# Editing a minibinder against a substrate binding domain-containing protein

The target was a substrate binding domain-containing protein from Pseudomonadota.

Target sequence: FCPVDVAIRYGLNQDANYIALPLAEWNRRVLVASPDYLARHGRPLTPDALQQHACLLYMQHSRVYDKWQLGNRTVQVRGPLVSDDADVIRRLAIQGEGIVYKSWLDVSANIAAGELEIVLPELIGEPTPLALVCPHRKQLTPAVTQLHL

Starting binder sequence: SMTEKEQLRADQIANIEETLEKIDEAADEAIDAILNDDSLSDEEIREQVQIVLDLRDKVKRAYEIELEYLSQ

Modelled complex:
Amino acid sequence: FCPVDVAIRYGLNQDANYIALPLAEWNRRVLVASPDYLARHGRPLTPDALQQHACLLYMQHSRVYDKWQLGNRTVQVRGPLVSDDADVIRRLAIQGEGIVYKSWLDVSANIAAGELEIVLPELIGEPTPLALVCPHRKQLTPAVTQLHL
Amino acid sequence: SMTEKEQLRADQIANIEETLEKIDEAADEAIDAILNDDSLSDEEIREQVQIVLDLRDKVKRAYEIELEYLSQ
Repeated sequence: FCPVDVAIRYGLNQDANYIALPLAEWNRRVLVASPDYLARHGRPLTPDALQQHACLLYMQHSRVYDKWQLGNRTVQVRGPLVSDDADVIRRLAIQGEGIVYKSWLDVSANIAAGELEIVLPELIGEPTPLALVCPHRKQLTPAVTQLHL
Repeated sequence: SMTEKEQLRADQIANIEETLEKIDEAADEAIDAILNDDSLSDEEIREQVQIVLDLRDKVKRAYEIELEYLSQ
């Protein structure tokens, strides 16, 4: 039986069988790349410059997330790799393979360790509030709860 | 303008500080929901409570890092 339902959701869950408990309403995506990547390819100084860089893209199911919100702009980016494994994308960025657009919470330790640097830090990225998903006691039956979880 | 950049940073710090002040309350609410879920075994309760506590600590640490970053 999976306790994952109390784990991470970026954005609020609209599932009627679950309660979403917001834990970190101030979380957002940041652009990061390794110092090695930036030394080899230069640091983008504007959102449009991202179109000249290798952007490592996340995909979920059949949806590729290639439109990155930065401040009041949205930039369509492209790059050599699309993956449905967000940890692979983070690790490839650390290895110098490109720029990624990830939640602050996912990369904060790598930034503190000097493995990644924030790019375009003056532009606030897409909000990604963190929430826990918990069973909604009053709306669940034992059978429905066990099957959905 | 420098004033605009200084105000943006102050807003970010205030948002982070507000999150840090509220995260313990939010974690306590999640734990209370877990403890009152009659469909969970004692082992499941212990596991889910630990998940919430670990997440609380991870989020607090990440925002402490961000505050240091913004203070440079």

All structures and effects on binding described here were predicted by computer, and none was measured.

## 1. A30E

Following A30E, predicted affinity for the target decreased relative to the starting design, the first running best. Binder A30, in helix 1, had rested against target L21, whereas the mutant could not be placed with confidence. A longer, charged side chain was probably a poor match for this nonpolar spot.

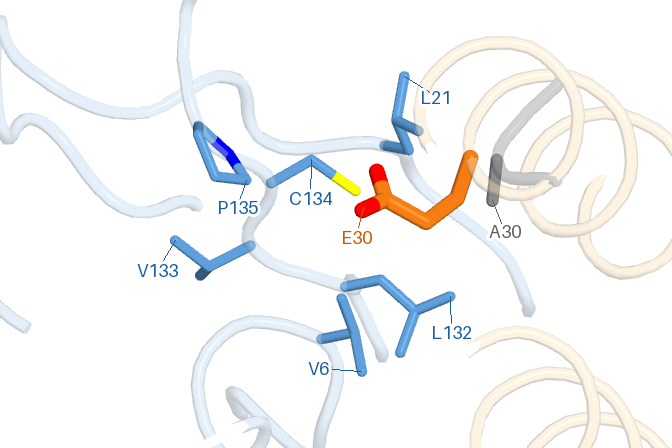
A30E near target L21 and L132, with the old side chain in gray, the new one in orange and target residues in blue. Only one of the repeated predictions is pictured each time, with dashes for its possible hydrogen bonds; only those that persist from model to model count as bonds in the text.

## 2. E44H

With E44H, the modelled complex was less stable than that of the running best. Binder E44, in helix 2, had made no lasting contact with the target, and the mutant's binding mode was uncertain, so the contacts did not explain the loss.

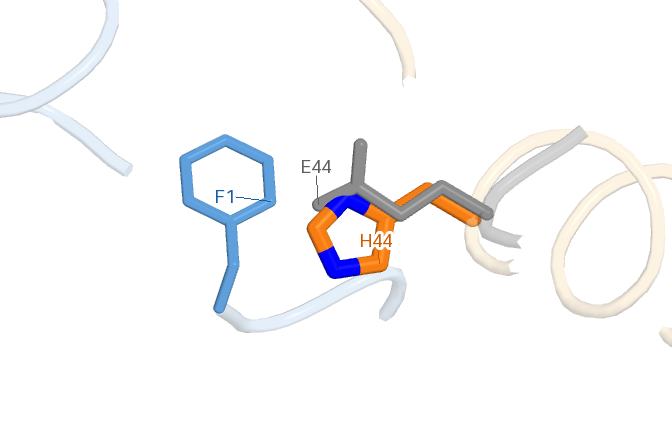
E44H and target F1.

## 3. Q48R

The Q48R mutant, built from the running best, was predicted to be a far weaker binder. Binder Q48, in helix 2, had only grazed target V6, and no reliable placement emerged with arginine. Its bulk and charge may have been hard to accommodate beside a hydrophobic residue.

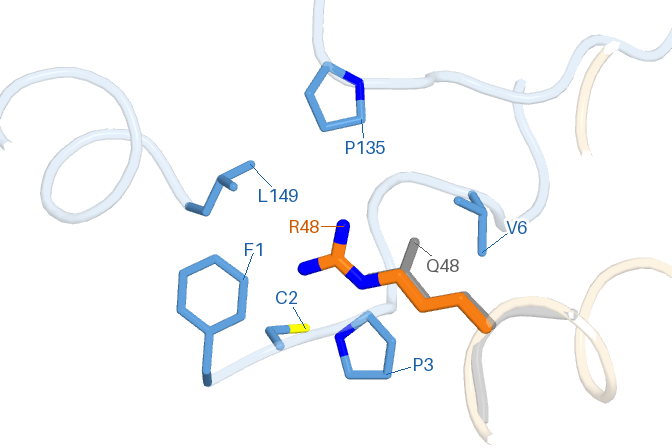
Q48R with target F1, P3 and V6.

## 4. N15S

Predicted affinity fell sharply after N15S. In the running best, binder N15 in helix 1 lay against target W26. The mutant's position on the target was doubtful, but the shorter serine may have covered too little of the tryptophan ring.

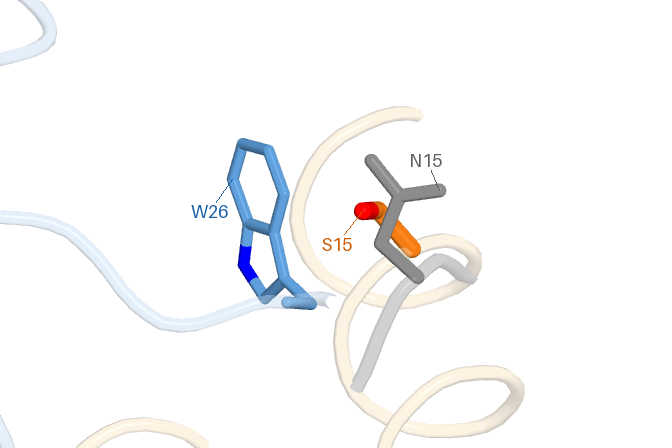
N15S beside target W26.

## 5. A62H/Y63K

Following A62H/Y63K, the computed complex was much less stable than that of the running best. In helix 2, binder A62 had formed a backbone hydrogen bond to target W104 and nestled against L105. Binder Y63 had touched target A24, W26 and W104 while hydrogen bonding to the backbone of W26 and N27.

The mutant had no trustworthy pose. Histidine could have crowded a tight site, and lysine lacked tyrosine's ring and hydroxyl, but the two effects could not be separated.

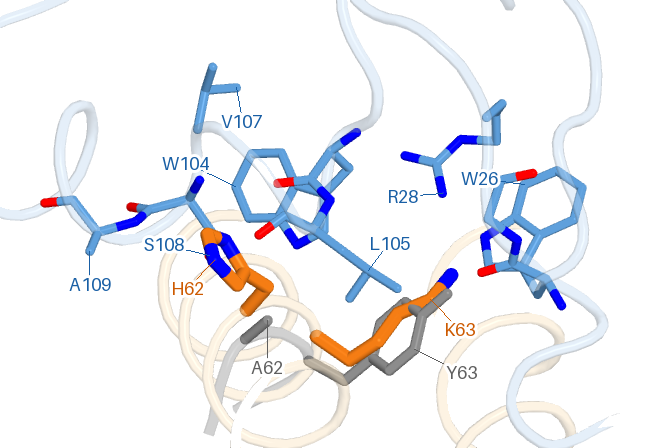
A62H/Y63K among target W26, N27, W104 and L105.

## 6. I23V/I51M

The I23V/I51M mutant was predicted to bind about as well as the running best, which was retained. In a shifted pose, binder V23 in helix 1 sat against target L23, which the isoleucine had merely brushed. Binder position 51, in helix 2, traded target P3 for V144, and binder E29 gained contact with target L21. Both edits preserved hydrophobic character, and the rearranged contacts apparently brought no net benefit.

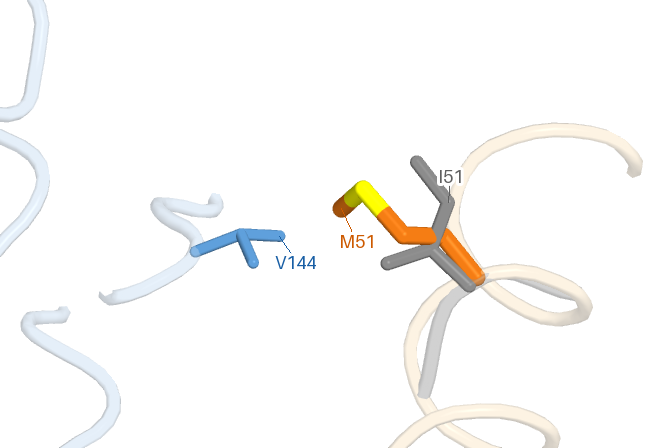
I51M beside target V144.

## 7. E29A/A62S

Relative to the running best, E29A/A62S lowered predicted affinity. Binder E29, in helix 1, had been at the fringe of target L21, while binder A62 had met target W104 and L105. The mutant's pose was unreliable. Serine may have been too polar next to the leucine, although the loss of glutamate could also have been responsible.

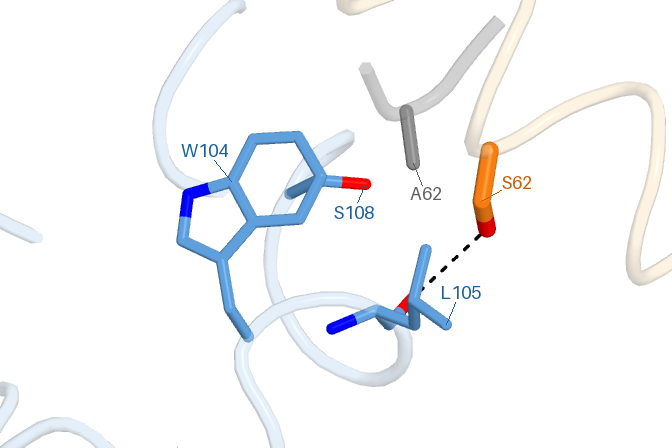
A62S with target W104, L105 and S108.

## 8. T19R/E44W

After T19R/E44W, the modelled complex was less stable than that of the running best. Binder T19, in helix 1, had skimmed target L23 through W26, and binder E44 had no steady partner. The mutant could not be positioned with certainty. Arginine may have been too large so near the target, but the earlier setback at position 44 left tryptophan equally suspect.

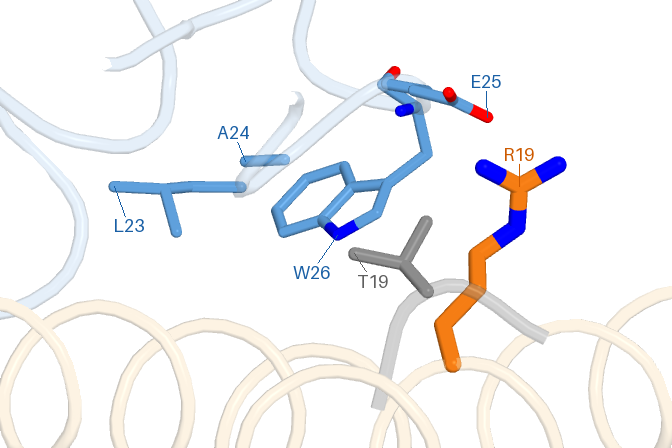
T19R alongside target L23, A24, E25 and W26.

## 9. E47P

The E47P mutant was predicted to be neither stronger nor weaker than the running best, and the edit was not kept. Neither residue at this helix 2 position held a steady contact with the target. Proline often disrupts helices, but it seemed to be tolerated here.

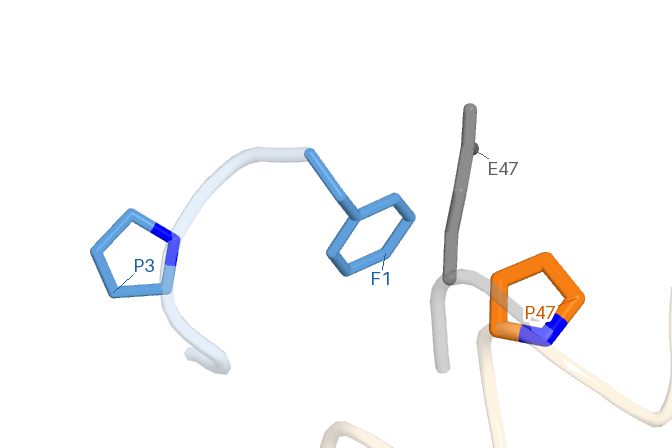
E47P with target F1 and P3.

## 10. I16L/I34F

Predicted affinity dropped far below that of the running best following I16L/I34F. In helix 1, binder I16 had leaned on target W26, and binder I34 had just reached target V6. No dependable pose was found for the mutant. Both edits were hydrophobic, so shape was a likelier problem than polarity: either leucine's different branching or phenylalanine's bulk might have spoiled the fit.

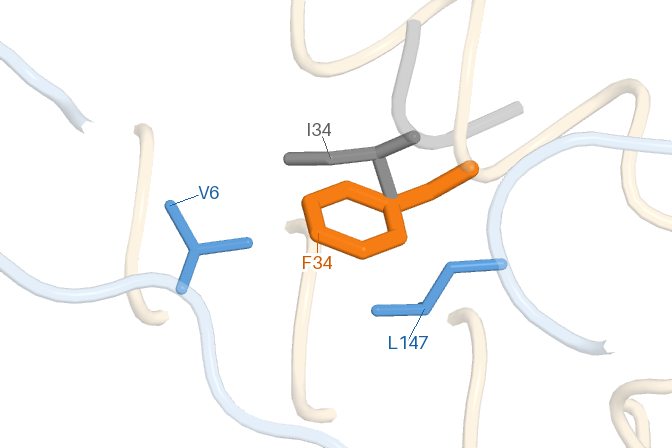
I34F with target V6 and L147.

## 11. T19S

Following T19S, the computed complex was more stable, and this mutant became the running best. Binder T19 had only lightly touched target L23 through W26, whereas S19 formed a hydrogen bond to W26. The pose shifted, bringing binder E29 against target L21 and separating binder Q12 from target I124.

Serine kept threonine's hydroxyl but lacked its methyl group, which plausibly let the hydroxyl approach the target loop at a better angle.

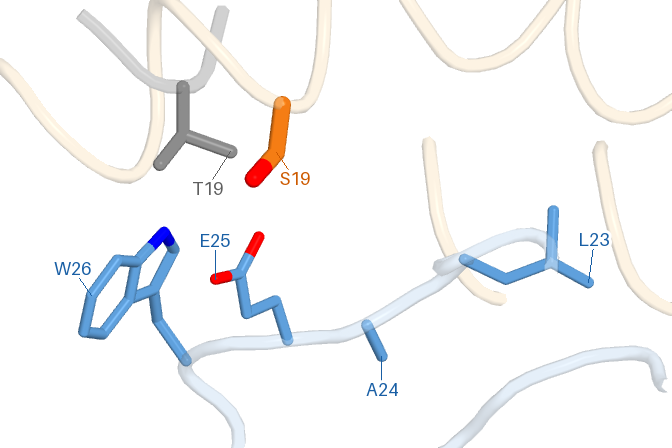
T19S beside target E25 and W26.

## 12. L8F/E66G

Built from the running best, the L8F/E66G mutant was the stronger predicted binder, and both edits were carried forward with T19S. In helix 1, binder L8 had contacted target I124, and F8 covered E122 as well. In helix 2, binder E66 had lain against target W104, which G66 scarcely reached.

As the pose adjusted, binder K5 gained packing and a salt bridge with target E122, and binder Q12 hydrogen bonded to target W26. The broad phenyl ring may have seated this end of helix 1 better, or removing glutamate may have let the binder settle. Neither edit was tested alone.

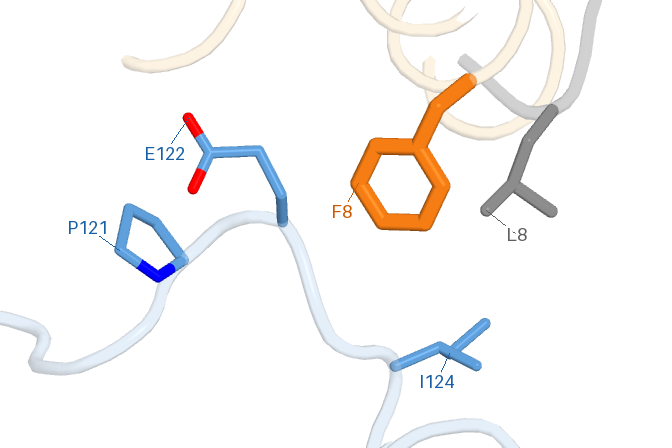
L8F with target P121, E122 and I124.

## 13. E68D

Predicted affinity was roughly maintained with E68D, and the running best stayed unchanged. Binder position 68, in helix 2, had no persistent target contact with either acidic residue. A pose shift broke the salt bridge between binder K5 and target E122, suggesting that this pairing contributed little by itself.

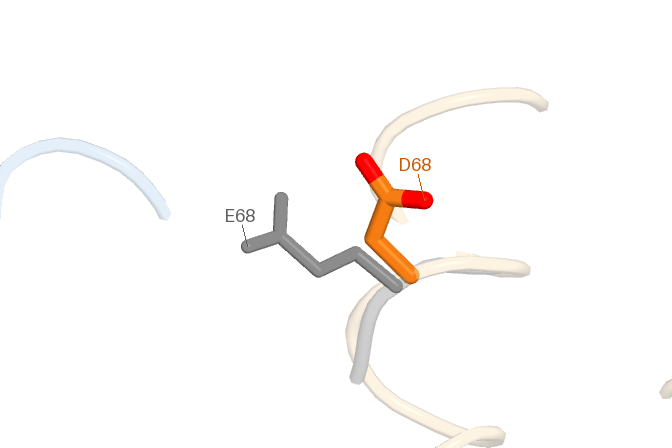
E68D, with no target residue near enough to be drawn.

## 14. A30R/S39R

With A30R/S39R, the modelled complex was far less stable than that of the running best. Binder A30 had been in light contact with target L21 and L132, and R30 pressed against L21. In the binder's loop, S39 had grazed target F1 and P3, whereas R39 met target Q139.

Despite these new contacts, the pose moved and binder A26 lost target L23. As with A30E, a long, charged residue at position 30 may have disturbed the nonpolar packing, though S39R could have shared the blame.

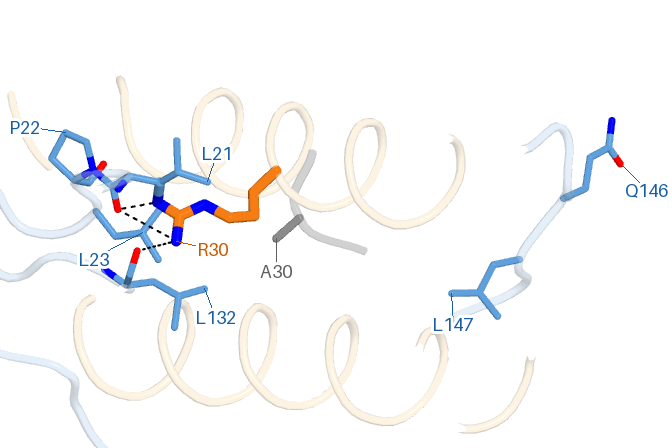
A30R with target L21, L23 and L132.

## 15. I31V

The I31V mutant was expected to bind about as tightly as the running best and was set aside. Neither side chain at this helix 1 position engaged the target consistently, which probably made the trimming harmless. The pose shifted and binder L55 lost contact with target I8, at no evident cost.

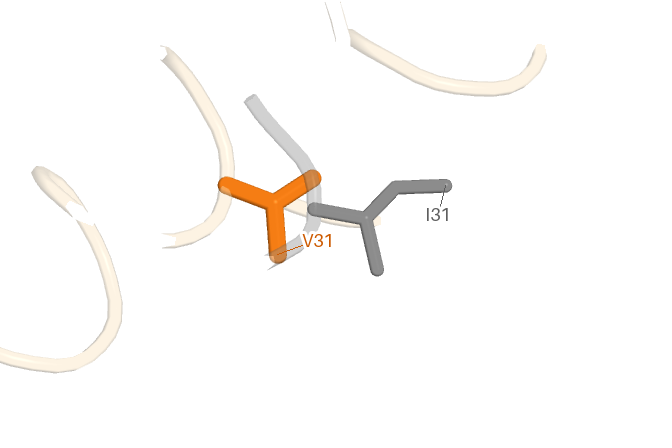
I31V, with no target residue within drawing range.

## 16. I23T

Predicted affinity increased following I23T, and the edit joined the running best. Binder I23 had by now been resting against target L23. Threonine preserved that contact and added a hydrogen bond to the same residue's backbone. In the shifted pose, binder S19 gained packing with target W26, binder K22 with target E25, and binder A26 with target L21.

A target strand can offer both greasy side chains and polar backbone groups, and threonine's methyl and hydroxyl appeared to serve both. Valine, tried earlier alongside I51M, was similar in shape but could not make that bond.

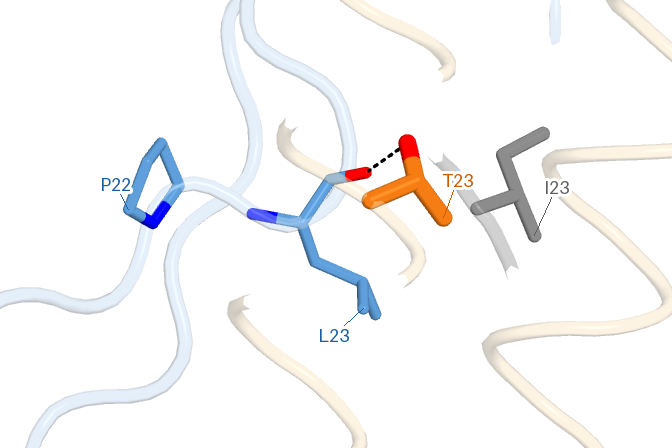
I23T beside target P22 and L23.

## 17. Q12K/S19A

After Q12K/S19A, the computed complex was much less stable, so the running best stood. Binder Q12 had hydrogen bonded to target W26, but K12 only brushed target P121. Binder S19 had lain against target W26 and hydrogen bonded to the backbone of E25 and W26, while A19 kept just a faint contact with W26. The pose also changed, parting binder A33 from target L140.

Losing these polar links to the W26 loop probably caused the decline, although each edit's share was unknown.

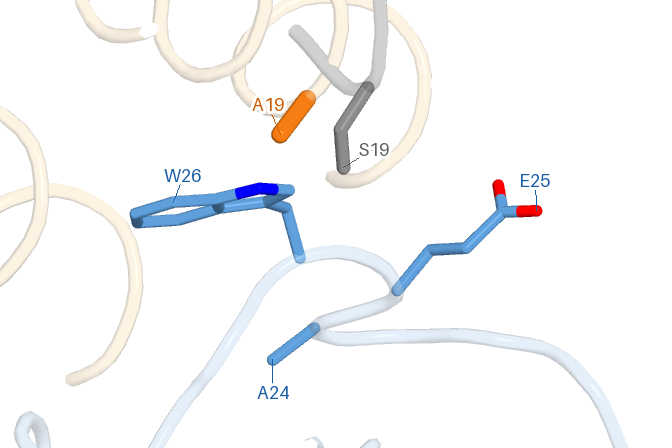
S19A with target A24, E25 and W26.

## 18. F8M/Y69N

The F8M/Y69N mutant was predicted to be a far weaker binder than the running best and was dropped. Binder F8 had spanned target E122 and I124, but M8 retained only I124. Near the end of helix 2, binder Y69 had sat against target I118, whereas N69 made only glancing contact with target W104 and I111.

The pose shifted, binder K5 lost its packing and salt bridge with target E122, and binder Q12 lost its hydrogen bond to target W26. Broad aromatic faces likely suited these sites, though the paired edits did not show which ring mattered more.

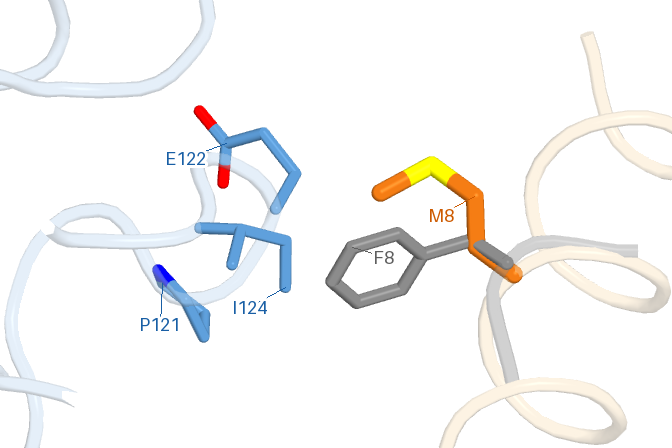
F8M with target P121, E122 and I124.

## The overall best design

The best design carried L8F/T19S/I23T/E66G. It was predicted to bind far better than the starting design, with a confidently modelled interface.

Final binder sequence: SMTEKEQFRADQIANIEESLEKTDEAADEAIDAILNDDSLSDEEIREQVQIVLDLRDKVKRAYEIGLEYLSQ

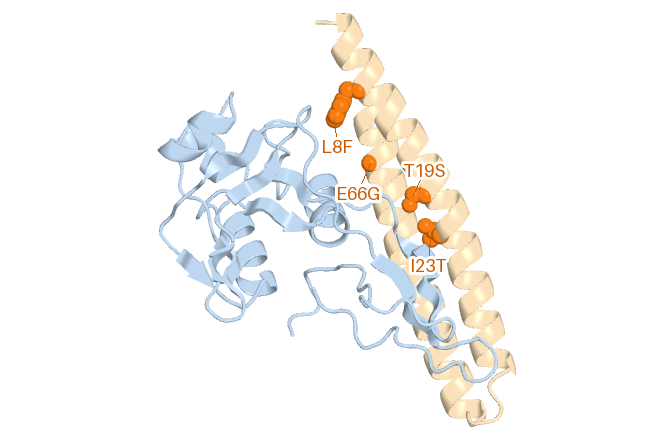
The whole final complex, with the target in pale blue, the binder in pale orange and the side chains that differ from the start as orange spheres.

## What the predictions favored for this target

Along target L23 through W26, the predictions favored small hydroxyl side chains able to hydrogen bond to the backbone. Serine at binder position 19 and threonine at 23 were the best-supported choices, since each helped as a single edit. Binder Q12, I16 and Y63 also engaged target W26, and mutants that replaced any of them, or N15, fared much worse, though only N15 was changed alone.

Aromatic residues appeared to suit binder position 8, against target E122 and I124, and position 69, against target I118. The evidence for both, as for glycine at 66, came from paired edits.

Much of the remaining interface was nonpolar. Binder A26 lay against target L21 through L23, binder I51, L55 and V59 together covered target L23, L105, V144 and L147, and binder A62 and I65 met target W104. The predictions favored keeping alanine at binder positions 30 and 62, and argued against long, charged side chains at 30 and 48. Edits away from the target offered no gain: those at 31, 47 and 68 changed little, and E44H weakened predicted binding.